Target, a bacterial anti-anti-sigma factor: MADTFQVTVRKEPNYAVLYTDGYINNTGGEKIAQECYKMLDEGIKNFILNLAKSPIVNSVGIAVLIELIERVREDGEKVIFCNCTPVISKTFKIMGLTQYAELYNDEKEAVAHIHS

Starting antibody Fv: VH: EVKLHQSGAELVNPGASVKISCKAPGYLFLDYPTEWVKQRPGHGLEWIGEIQPKYGETNYNEKFKDKATFTADTSSNTAYMQLSSLTSDDSAVYYCAKDYILYWGQGTTVTVSS VL: DIELTQSPSSMYASLGERVTITCKASQDIKYFLNWFQQKPGKSPKTLIYHASNLMDGVPSRFSGSGSGQDYSLIISSLEFEDMGIYYCLQQYSDPLTFGGGTKLELK

Structure prediction before any mutation:
């Protein structure tokens, strides 16, 4: 059983936290997006992506995340990120994701900003 | 400065295989995919695919799926591309690239004799 | 596959001239477009990433612009060392693809 990418979800009344583990490539990005789209249809409007266990992305994975961010902006409220490694933070800046979403140091800071 | 060092030029017979190496700085090797690119006169540049060394996960351009094989050695910070069943169409300069194709290796010329 | 069409395929220009090279994608690539230069006998050198961001050490006479399907590389005042071939690259969708190149020659 190859288990290269996993998403664990914690639902709260006004937001969900997604805990990703593994490589955010096209497949990983799509798994994240499908979880968020499902929850968006259920009425959850805010999503925190906790990337503590996802230290590696590629450009196509980031493109999928940007599409997710745009979809949630239209049909919900926010997608934000926390616990990004310095490599991920640099990569997100280079690939333009930071033009679409905010990055926070940890989950507490991310939650605090959901309702501002 | 980022330096990617590729193995030297190869002159090979049709039907043989060749293995090209690409050594990267340690901080760049594990955290970024290694991309491979083919350049031939008159055919431009073609993306062959990538390998993520940390997980060994590969992604091939379908055009090269039966031609190229990627491996990585984390102990030496070196990625490899093997080209098999060589024909004259495989004569080209091959590049590795890192940091999402921001940094390029010096290139490896492969010449398949006729 | 996303096709990138560069224009022109080749050109001659004079020192000090403003040069514009275009890259048109077959679909929206949301700024996932790099420009790189290849001088004769040399490996490629990235100039611009994410459509408009200048790489460190690249002269400010280079700039990039565009959105959607239409992107441009601009050299504001051509210098002798700018001779070479210019390529665009999209990183939006697999397989990653390159433009056909624009050969820039000095008169």
């Amino acid at each position: 059983m190859a288990d290269t990418f996993q998403v664990t979800v914690r639902k709260e009344p006004n937001y969900a936290v997604l805990y990703t583990d593994g490589y955010i490539n096209n497949t990983g990005g799509e798994k994240i997006a499908q979880e968020c789209y499902k929850m968006l249809d259920e009425g959850i409007k805010n999503f925190i992506l906790n990337l503590a266990k996802s230290p590696i992305v590629n450009s196509v994975g980031i493109a999928v995340l940007i599409e997710l961010i745009e979809r949630v902006r239209e049909d919900g409220e926010k997608v934000i990120f926390c616990n990004c490694t310095p490599v991920i933070s640099k990569t997100f800046k280079i690939m333009g994701l930071t033009q679409y979403a905010e990055l926070y140091n940890d989950e507490k800071e991310a939650v605090a900003h959901i309702h501002s | 400065e980022v330096k990617l060092h590729q193995s030297g030029a190869e002159l090979v017979n049709p039907g043989a295989s060749v293995k090209i190496s690409c050594k990267a700085p340690g901080y760049l090797f594990l955290d970024y995919p290694t991309e491979w690119v083919k350049q031939r006169p008159g055919h431009g540049l073609e993306w062959i695919g990538e390998i993520q060394p940390k997980y060994g996960e590969t992604n091939y351009n379908e055009k090269f799926k039966d031609k190229a094989t990627f491996t990585a050695d984390t102990s030496s910070n070196t990625a490899y591309m093997q080209l098999s069943s060589l024909t004259s169409d495989d004569s080209a300069v091959y590049y590795c690239a890192k940091d999402y194709i921001l940094y390029w290796g010096q290139g490896t010329t492969v010449t398949v004799s006729s | 596959d996303i096709e990138l069409t560069q224009s022109p395929s080749s050109m001659y220009a004079s020192l000090g001239e403003r040069v514009t090279i275009t890259c048109k994608a077959s679909q929206d690539i949301k700024y996932f477009l790099n420009w790189f230069q290849q001088k004769p006998g040399k490996s490629p050198k990235t100039l611009i990433y994410h459509a408009s961001n200048l790489m460190d050490g690249v002269p400010s006479r280079f700039s990039g612009s565009g959105s959607g399907q239409d992107y441009s590389l601009i050299i504001s005042s051509l210098e002798f060392e700018d001779m070479g071939i210019y390529y665009c690259l999209q990183q939006y969708s697999d397989p990653l693809t390159f433009g056909g190149g624009t050969k820039l020659e000095l008169k």

The heavy chain covers target loops around Tyr23 and Ile56–Asn58 and reaches the helix bearing Val87, Lys90 and Met95. The light chain meets Met95 and the helix running from Ser59 to Glu70. Binder residues are marked heavy or light, and unmarked residues belong to the target. Numbering is sequential along each chain.

All structures and binding effects here are inferred by computation rather than observed. Each design is compared with the reference, the best design so far, and its substitutions carry forward only where stated.

## Design 1

Heavy K54Y replaces a CDR-H2 lysine that rests against Ile56. Predicted binding is stronger, and this becomes the reference. The tyrosine contacts Pro55 as well as Ile56, suggesting that a broad ring suits this nonpolar patch.

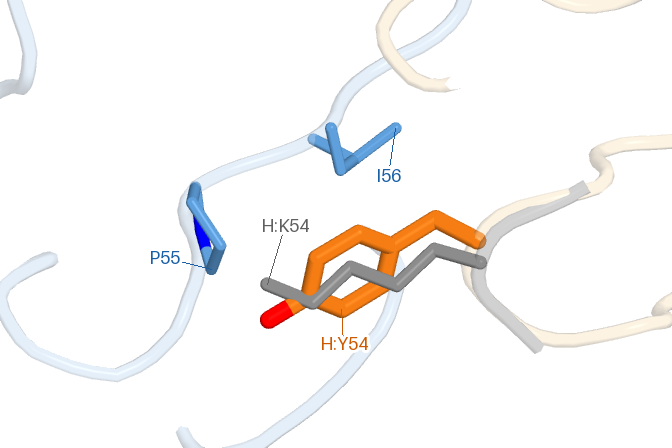
Heavy K54Y beside Pro55 and Ile56, with the old side chain gray, the new one orange and target residues blue. In every panel, a dashed line is a polar contact in that particular model; the description keeps to bonds found in a majority of the models.

## Design 2

Heavy Y54G removes the ring on Pro55 and Ile56, while heavy D99K and light D94R reverse charges near Lys90 and Val60, respectively. Predicted affinity falls sharply. No reliable pose emerges, so lost packing and repulsion from Lys90 are only possible explanations.

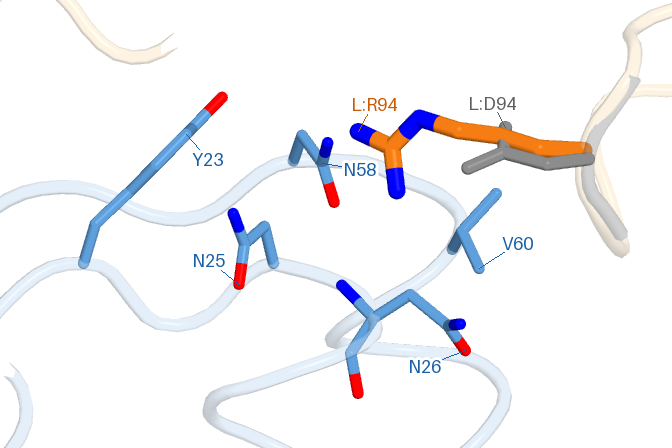
Light D94R laid onto the reference pose, near Asn58 and Val60.

## Design 3

Heavy Y55F alters a ring against Gly22, Tyr23 and Ile56. Light Y92T replaces one that contacts Ala63 and hydrogen-bonds to Glu67. The pair is predicted to be strongly deleterious. The phenylalanine keeps its neighbors, but the threonine reaches only Ala63, making loss of the light-chain ring the likelier cause.

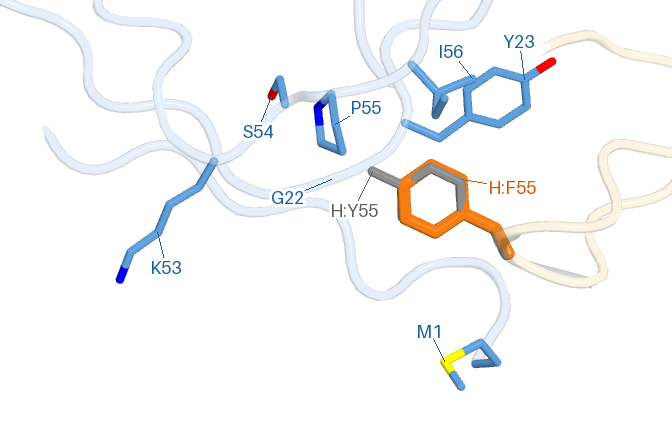
Heavy Y55F with Gly22, Tyr23 and Ile56.

## Design 4

Heavy Y32L changes a contact with Val87, and light D94W enlarges a residue grazing Val60. Predicted binding is much weaker. The leucine only brushes Val87 and Thr91, while the tryptophan lies against Asn58 and Val60. Although some packing appears elsewhere, heavy Glu50 loses its hydrogen bonds to Tyr23 and Asn58, perhaps through crowding.

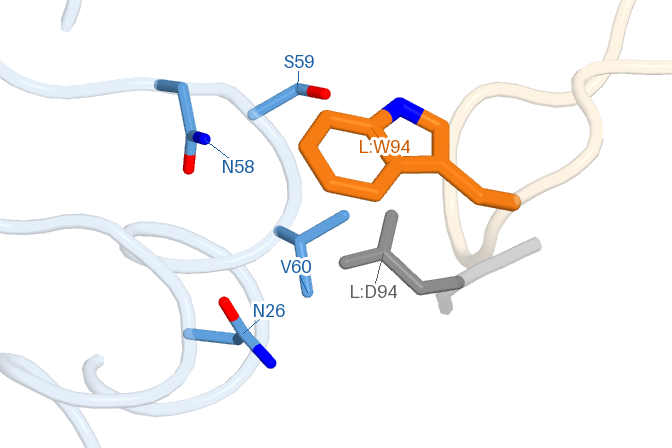
Light D94W beside Asn58, Ser59 and Val60.

## Design 5

Light K30Y replaces the CDR-L1 lysine that forms a salt bridge with Glu70. Predicted affinity falls. The tyrosine hardly reaches Glu70, and a new hydrogen bond from heavy Tyr32 to Lys90 apparently cannot make up for the lost charge pair.

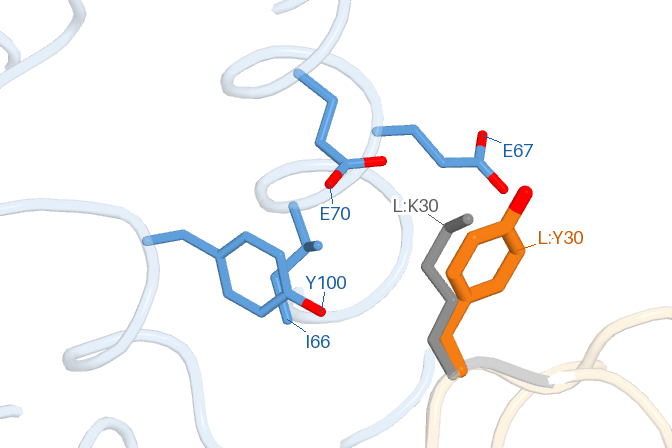
Light K30Y near Glu67 and Glu70.

## Design 6

Heavy Y32E changes the ring on Val87, heavy P33Y a proline skimming Tyr23 and Asn58, and light Y92N the partner of Ala63 and Glu67. Together they are predicted to weaken binding greatly. The complex cannot be placed with confidence, though removing aromatic packing from both chains plausibly contributes.

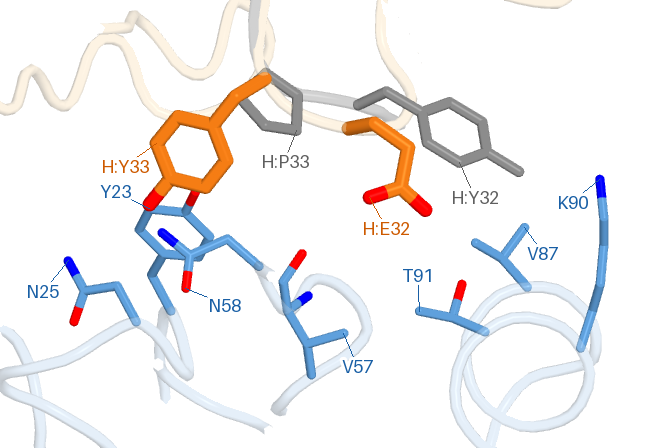
Heavy P33Y and Y32E laid onto the reference pose, near Tyr23, Asn58 and Val87.

## Design 7

Heavy E50Y replaces the hydrogen-bond partner of Tyr23 and Asn58, and heavy Y55E the ring on Gly22, Tyr23 and Ile56. Light F32P removes a ring among Ser59, Ile62, Ala63, Ile66 and Met95. Predicted binding is far weaker. With no dependable pose, the damage cannot be assigned to any one substitution.

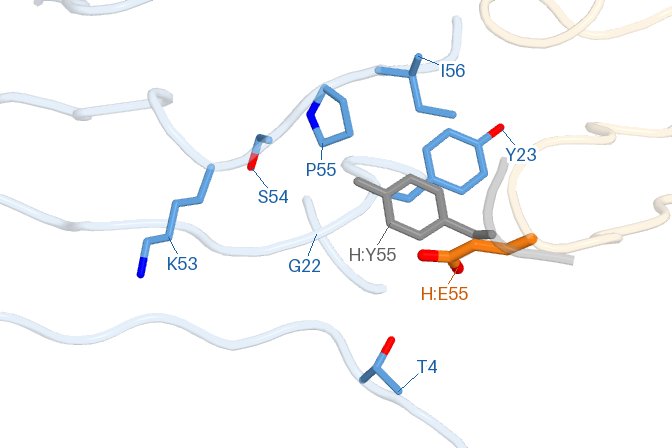
Heavy Y55E with Gly22, Tyr23 and Ile56.

## Design 8

Heavy Y55P removes the ring on Gly22, Tyr23 and Ile56, and light Y92L the one at Ala63 and Glu67. Heavy Y100W enlarges a CDR-H3 residue that hydrogen-bonds to the Val57 backbone and contacts Asn58, Thr91 and Met95. Predicted affinity falls steeply. The pose is uncertain, but proline may distort CDR-H2, and tryptophan may be too bulky.

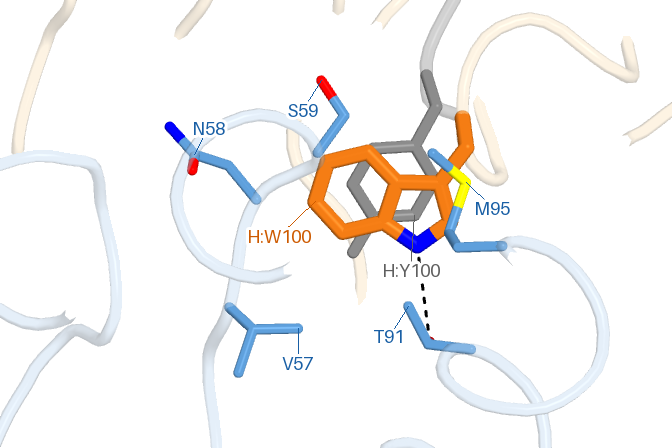
Heavy Y100W among Val57, Asn58, Thr91 and Met95.

## Design 9

Heavy D31M replaces a CDR-H1 aspartate lying against Val87. The substitution is predicted to be deleterious. Methionine keeps Val87 and adds Ile56, so the contacts do not explain the result.

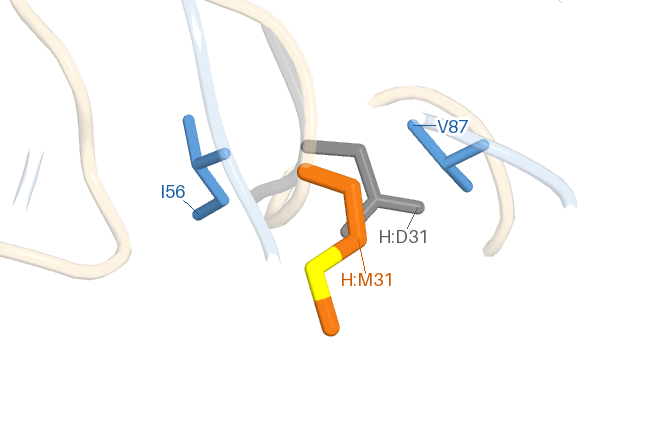
Heavy D31M with Ile56 and Val87.

## Design 10

Heavy E57V changes a residue resting on Tyr23, and light Y92F removes the hydroxyl bonded to Glu67. Predicted affinity rises, and both substitutions enter the reference. Valine still meets Tyr23, while phenylalanine lies against Ala63 and Glu67. Either may help by preserving packing with fewer polar atoms to strip of water.

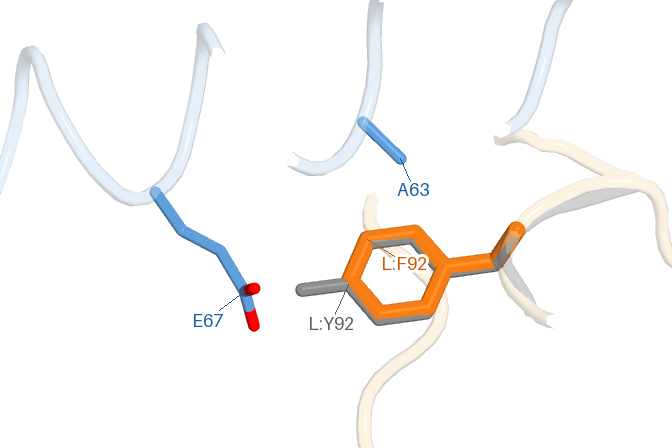
Light Y92F beside Ala63 and Glu67.

## Design 11

Heavy P33F enlarges the proline near Tyr23 and Asn58, and light K30H replaces the salt-bridge partner of Glu70. Predicted binding is much weaker. Histidine makes only glancing contacts. Phenylalanine reaches Tyr23 and Ile56, but despite gains elsewhere, heavy Glu50 and heavy Gln52 lose interactions with Tyr23, and heavy Tyr54 with Ile56. Both this rearrangement and the missing salt bridge may matter.

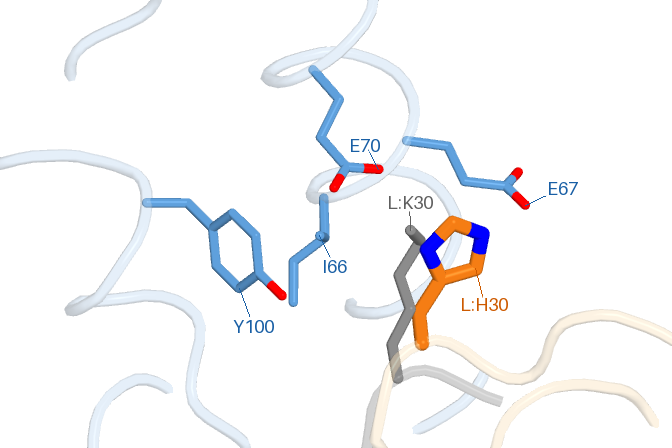
Light K30H near target Glu67, Glu70 and Tyr100.

## Design 12

Heavy Y100F removes the hydroxyl bonded to the Val57 backbone, and light Y31K changes a residue with no steady target contact. The pair is predicted to be beneficial and is carried forward. Phenylalanine nestles among Val57, Asn58, Ser59, Thr91 and Met95, while the lysine has no steady partner. Better ring packing may outweigh the lost contacts of heavy Glu50 with Tyr23 and light Phe32 with Ser59, though the lysine could contribute indirectly.

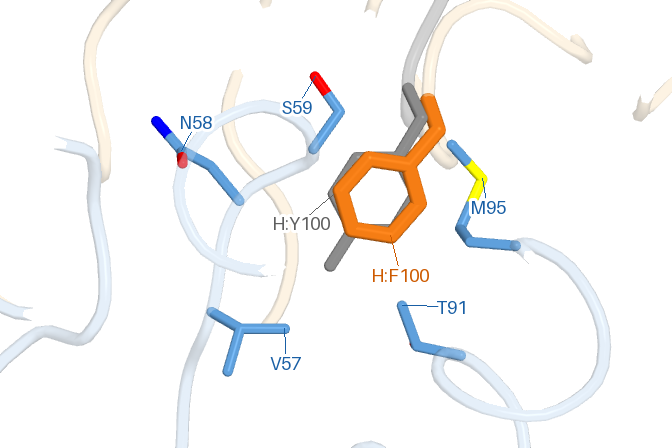
Heavy Y100F among Val57, Asn58, Ser59, Thr91 and Met95.

## Design 13

Heavy F100Y restores the hydroxyl near Val57, and light S93G trims a residue grazing Val60. Light H50Y replaces a histidine that contacts Met95 and Gly96 and hydrogen-bonds to the Met95 backbone. Predicted affinity falls sharply. Hydrogen bonds to Val57 and Tyr23 return, but light Tyr50 trades the Met95 bond for one to Gln99. That exchange may be costly, as may glycine's flexibility.

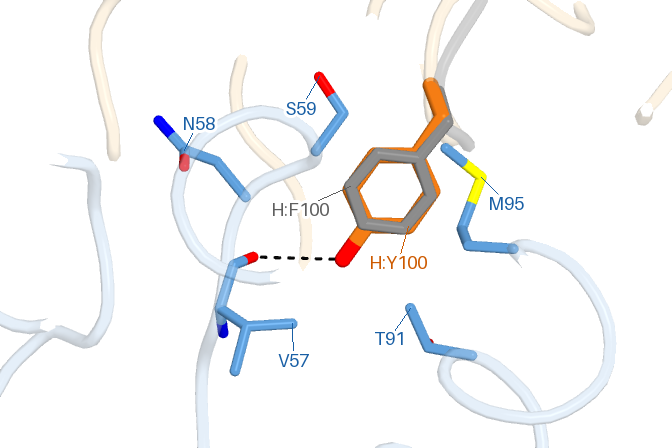
Heavy F100Y with Val57, Ser59 and Met95.

## Design 14

Heavy L30W enlarges a residue at the edge of Ile56, and light F32Q replaces the ring on Ile62, Ala63, Ile66 and Met95. This is predicted to weaken binding greatly. Tryptophan stays peripheral. Glutamine bonds to the Met95 backbone but gives up the hydrophobic packing, probably the main cost, and light Gln91 loses its backbone hydrogen bond to Ser59.

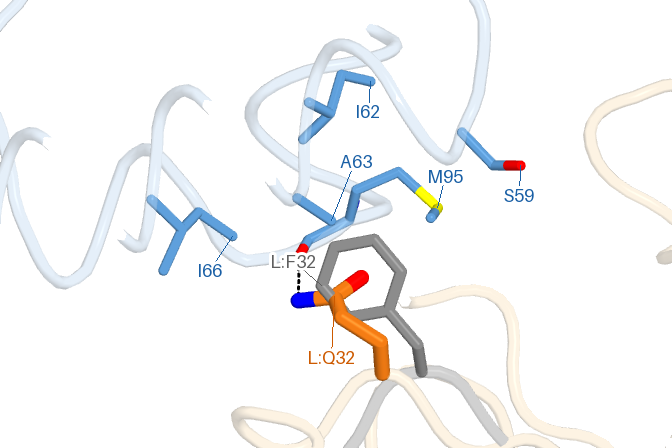
Light F32Q among Ile62, Ala63, Ile66 and Met95.

## Design 15

Light H50L replaces the histidine at Met95 and Gly96, while light F92Y adds a hydroxyl to the ring on Ala63 and Glu67. Predicted binding is weaker. The Glu67 hydrogen bond returns, but leucine keeps only the packing against Met95. Losing the backbone bond and the Gly96 contact is a plausible cause, although the hydroxyl may share the blame.

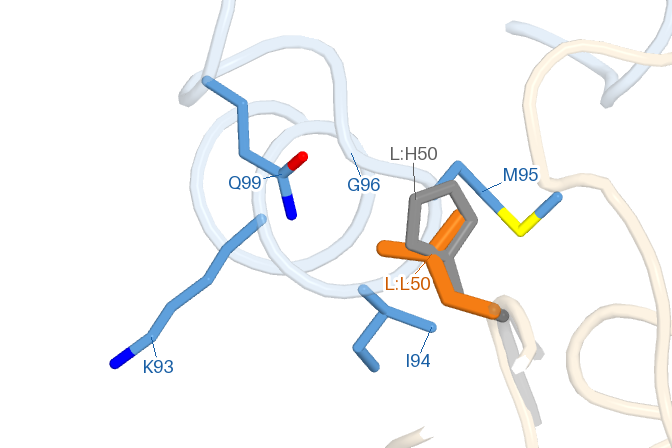
Light H50L beside Met95 and Gly96.

## Design 16

Heavy L30K changes the residue skirting Ile56. Heavy F100Y and light F92Y return hydroxyls to the rings against Val57 and Glu67, respectively. The combination is predicted to be deleterious. Lysine remains peripheral and both hydrogen bonds re-form, but heavy Tyr100 loses packing against Val57, Ser59 and Met95. These bonds may not repay the cost of burying polar groups.

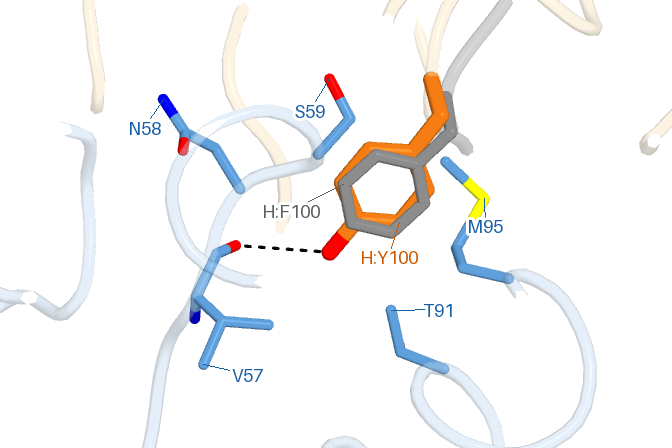
Heavy F100Y near Val57, Asn58 and Thr91.

## Design 17

Heavy P33Q replaces the proline skimming Tyr23 and Asn58, heavy D99Q neutralizes the salt-bridge partner of Lys90, and heavy I101F changes a residue without steady target contact. Predicted affinity rises, making this the reference. Heavy Gln33 hydrogen-bonds to Tyr23 and rests against Asn58, heavy Gln99 only brushes Lys90 and Ile94, and heavy Phe101 has no steady partner. The new loop contacts may outweigh the lost salt bridge, but no substitution is tested alone.

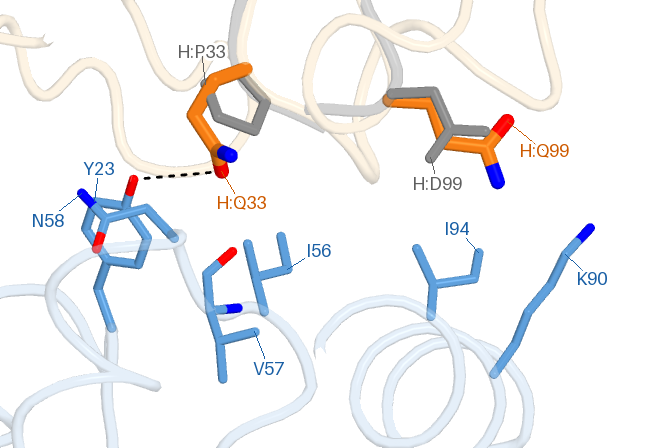
Heavy P33Q and D99Q with Tyr23, Asn58, Lys90 and Ile94.

## What the predictions favor

The best overall is design 17: VH: EVKLHQSGAELVNPGASVKISCKAPGYLFLDYQTEWVKQRPGHGLEWIGEIQPYYGVTNYNEKFKDKATFTADTSSNTAYMQLSSLTSDDSAVYYCAKQFFLYWGQGTTVTVSS VL: DIELTQSPSSMYASLGERVTITCKASQDIKKFLNWFQQKPGKSPKTLIYHASNLMDGVPSRFSGSGSGQDYSLIISSLEFEDMGIYYCLQQFSDPLTFGGGTKLELK

Its modelled interface is confident, and its predicted binding is far stronger than at the start. It carries heavy P33Q, K54Y, E57V, D99Q, Y100F and I101F, with light Y31K and Y92F.

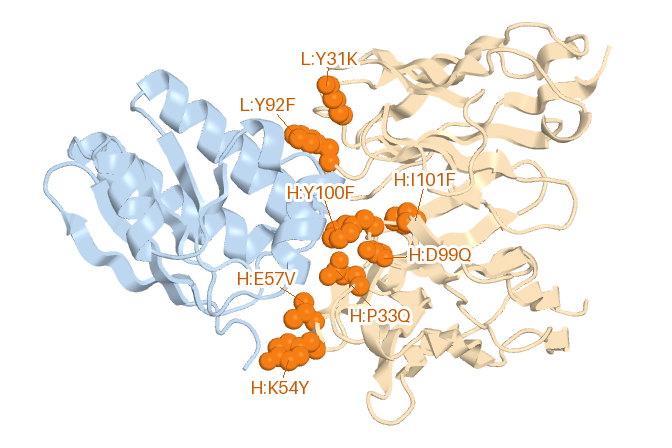
The final complex, with the target pale blue, the binder pale orange and side chains that differ from the start as orange spheres.

The predictions favor aromatic packing across the site: tyrosines at heavy 54 and 55 around Ile56, and phenylalanines at heavy 100 by Met95, light 32 by Ile62 and Ile66, and light 92 by Ala63. Valine suffices at heavy 57. The favored polar partners are light Lys30 for Glu70, light His50 for the Met95 backbone, and heavy Gln33 and heavy Glu50 for Tyr23 and Asn58. Heavy 31 does better with aspartate than methionine, while the Lys90 salt bridge appears dispensable. Only heavy 31, heavy 54 and light 30 are tested singly, so the other preferences are less certain.

The predictions argue against removing the rings at light 32 and 92, giving up the Glu70 salt bridge, or adding bulky aromatics at heavy 33 or light 94. An extra hydrogen bond is not expected to help when it costs close nonpolar packing.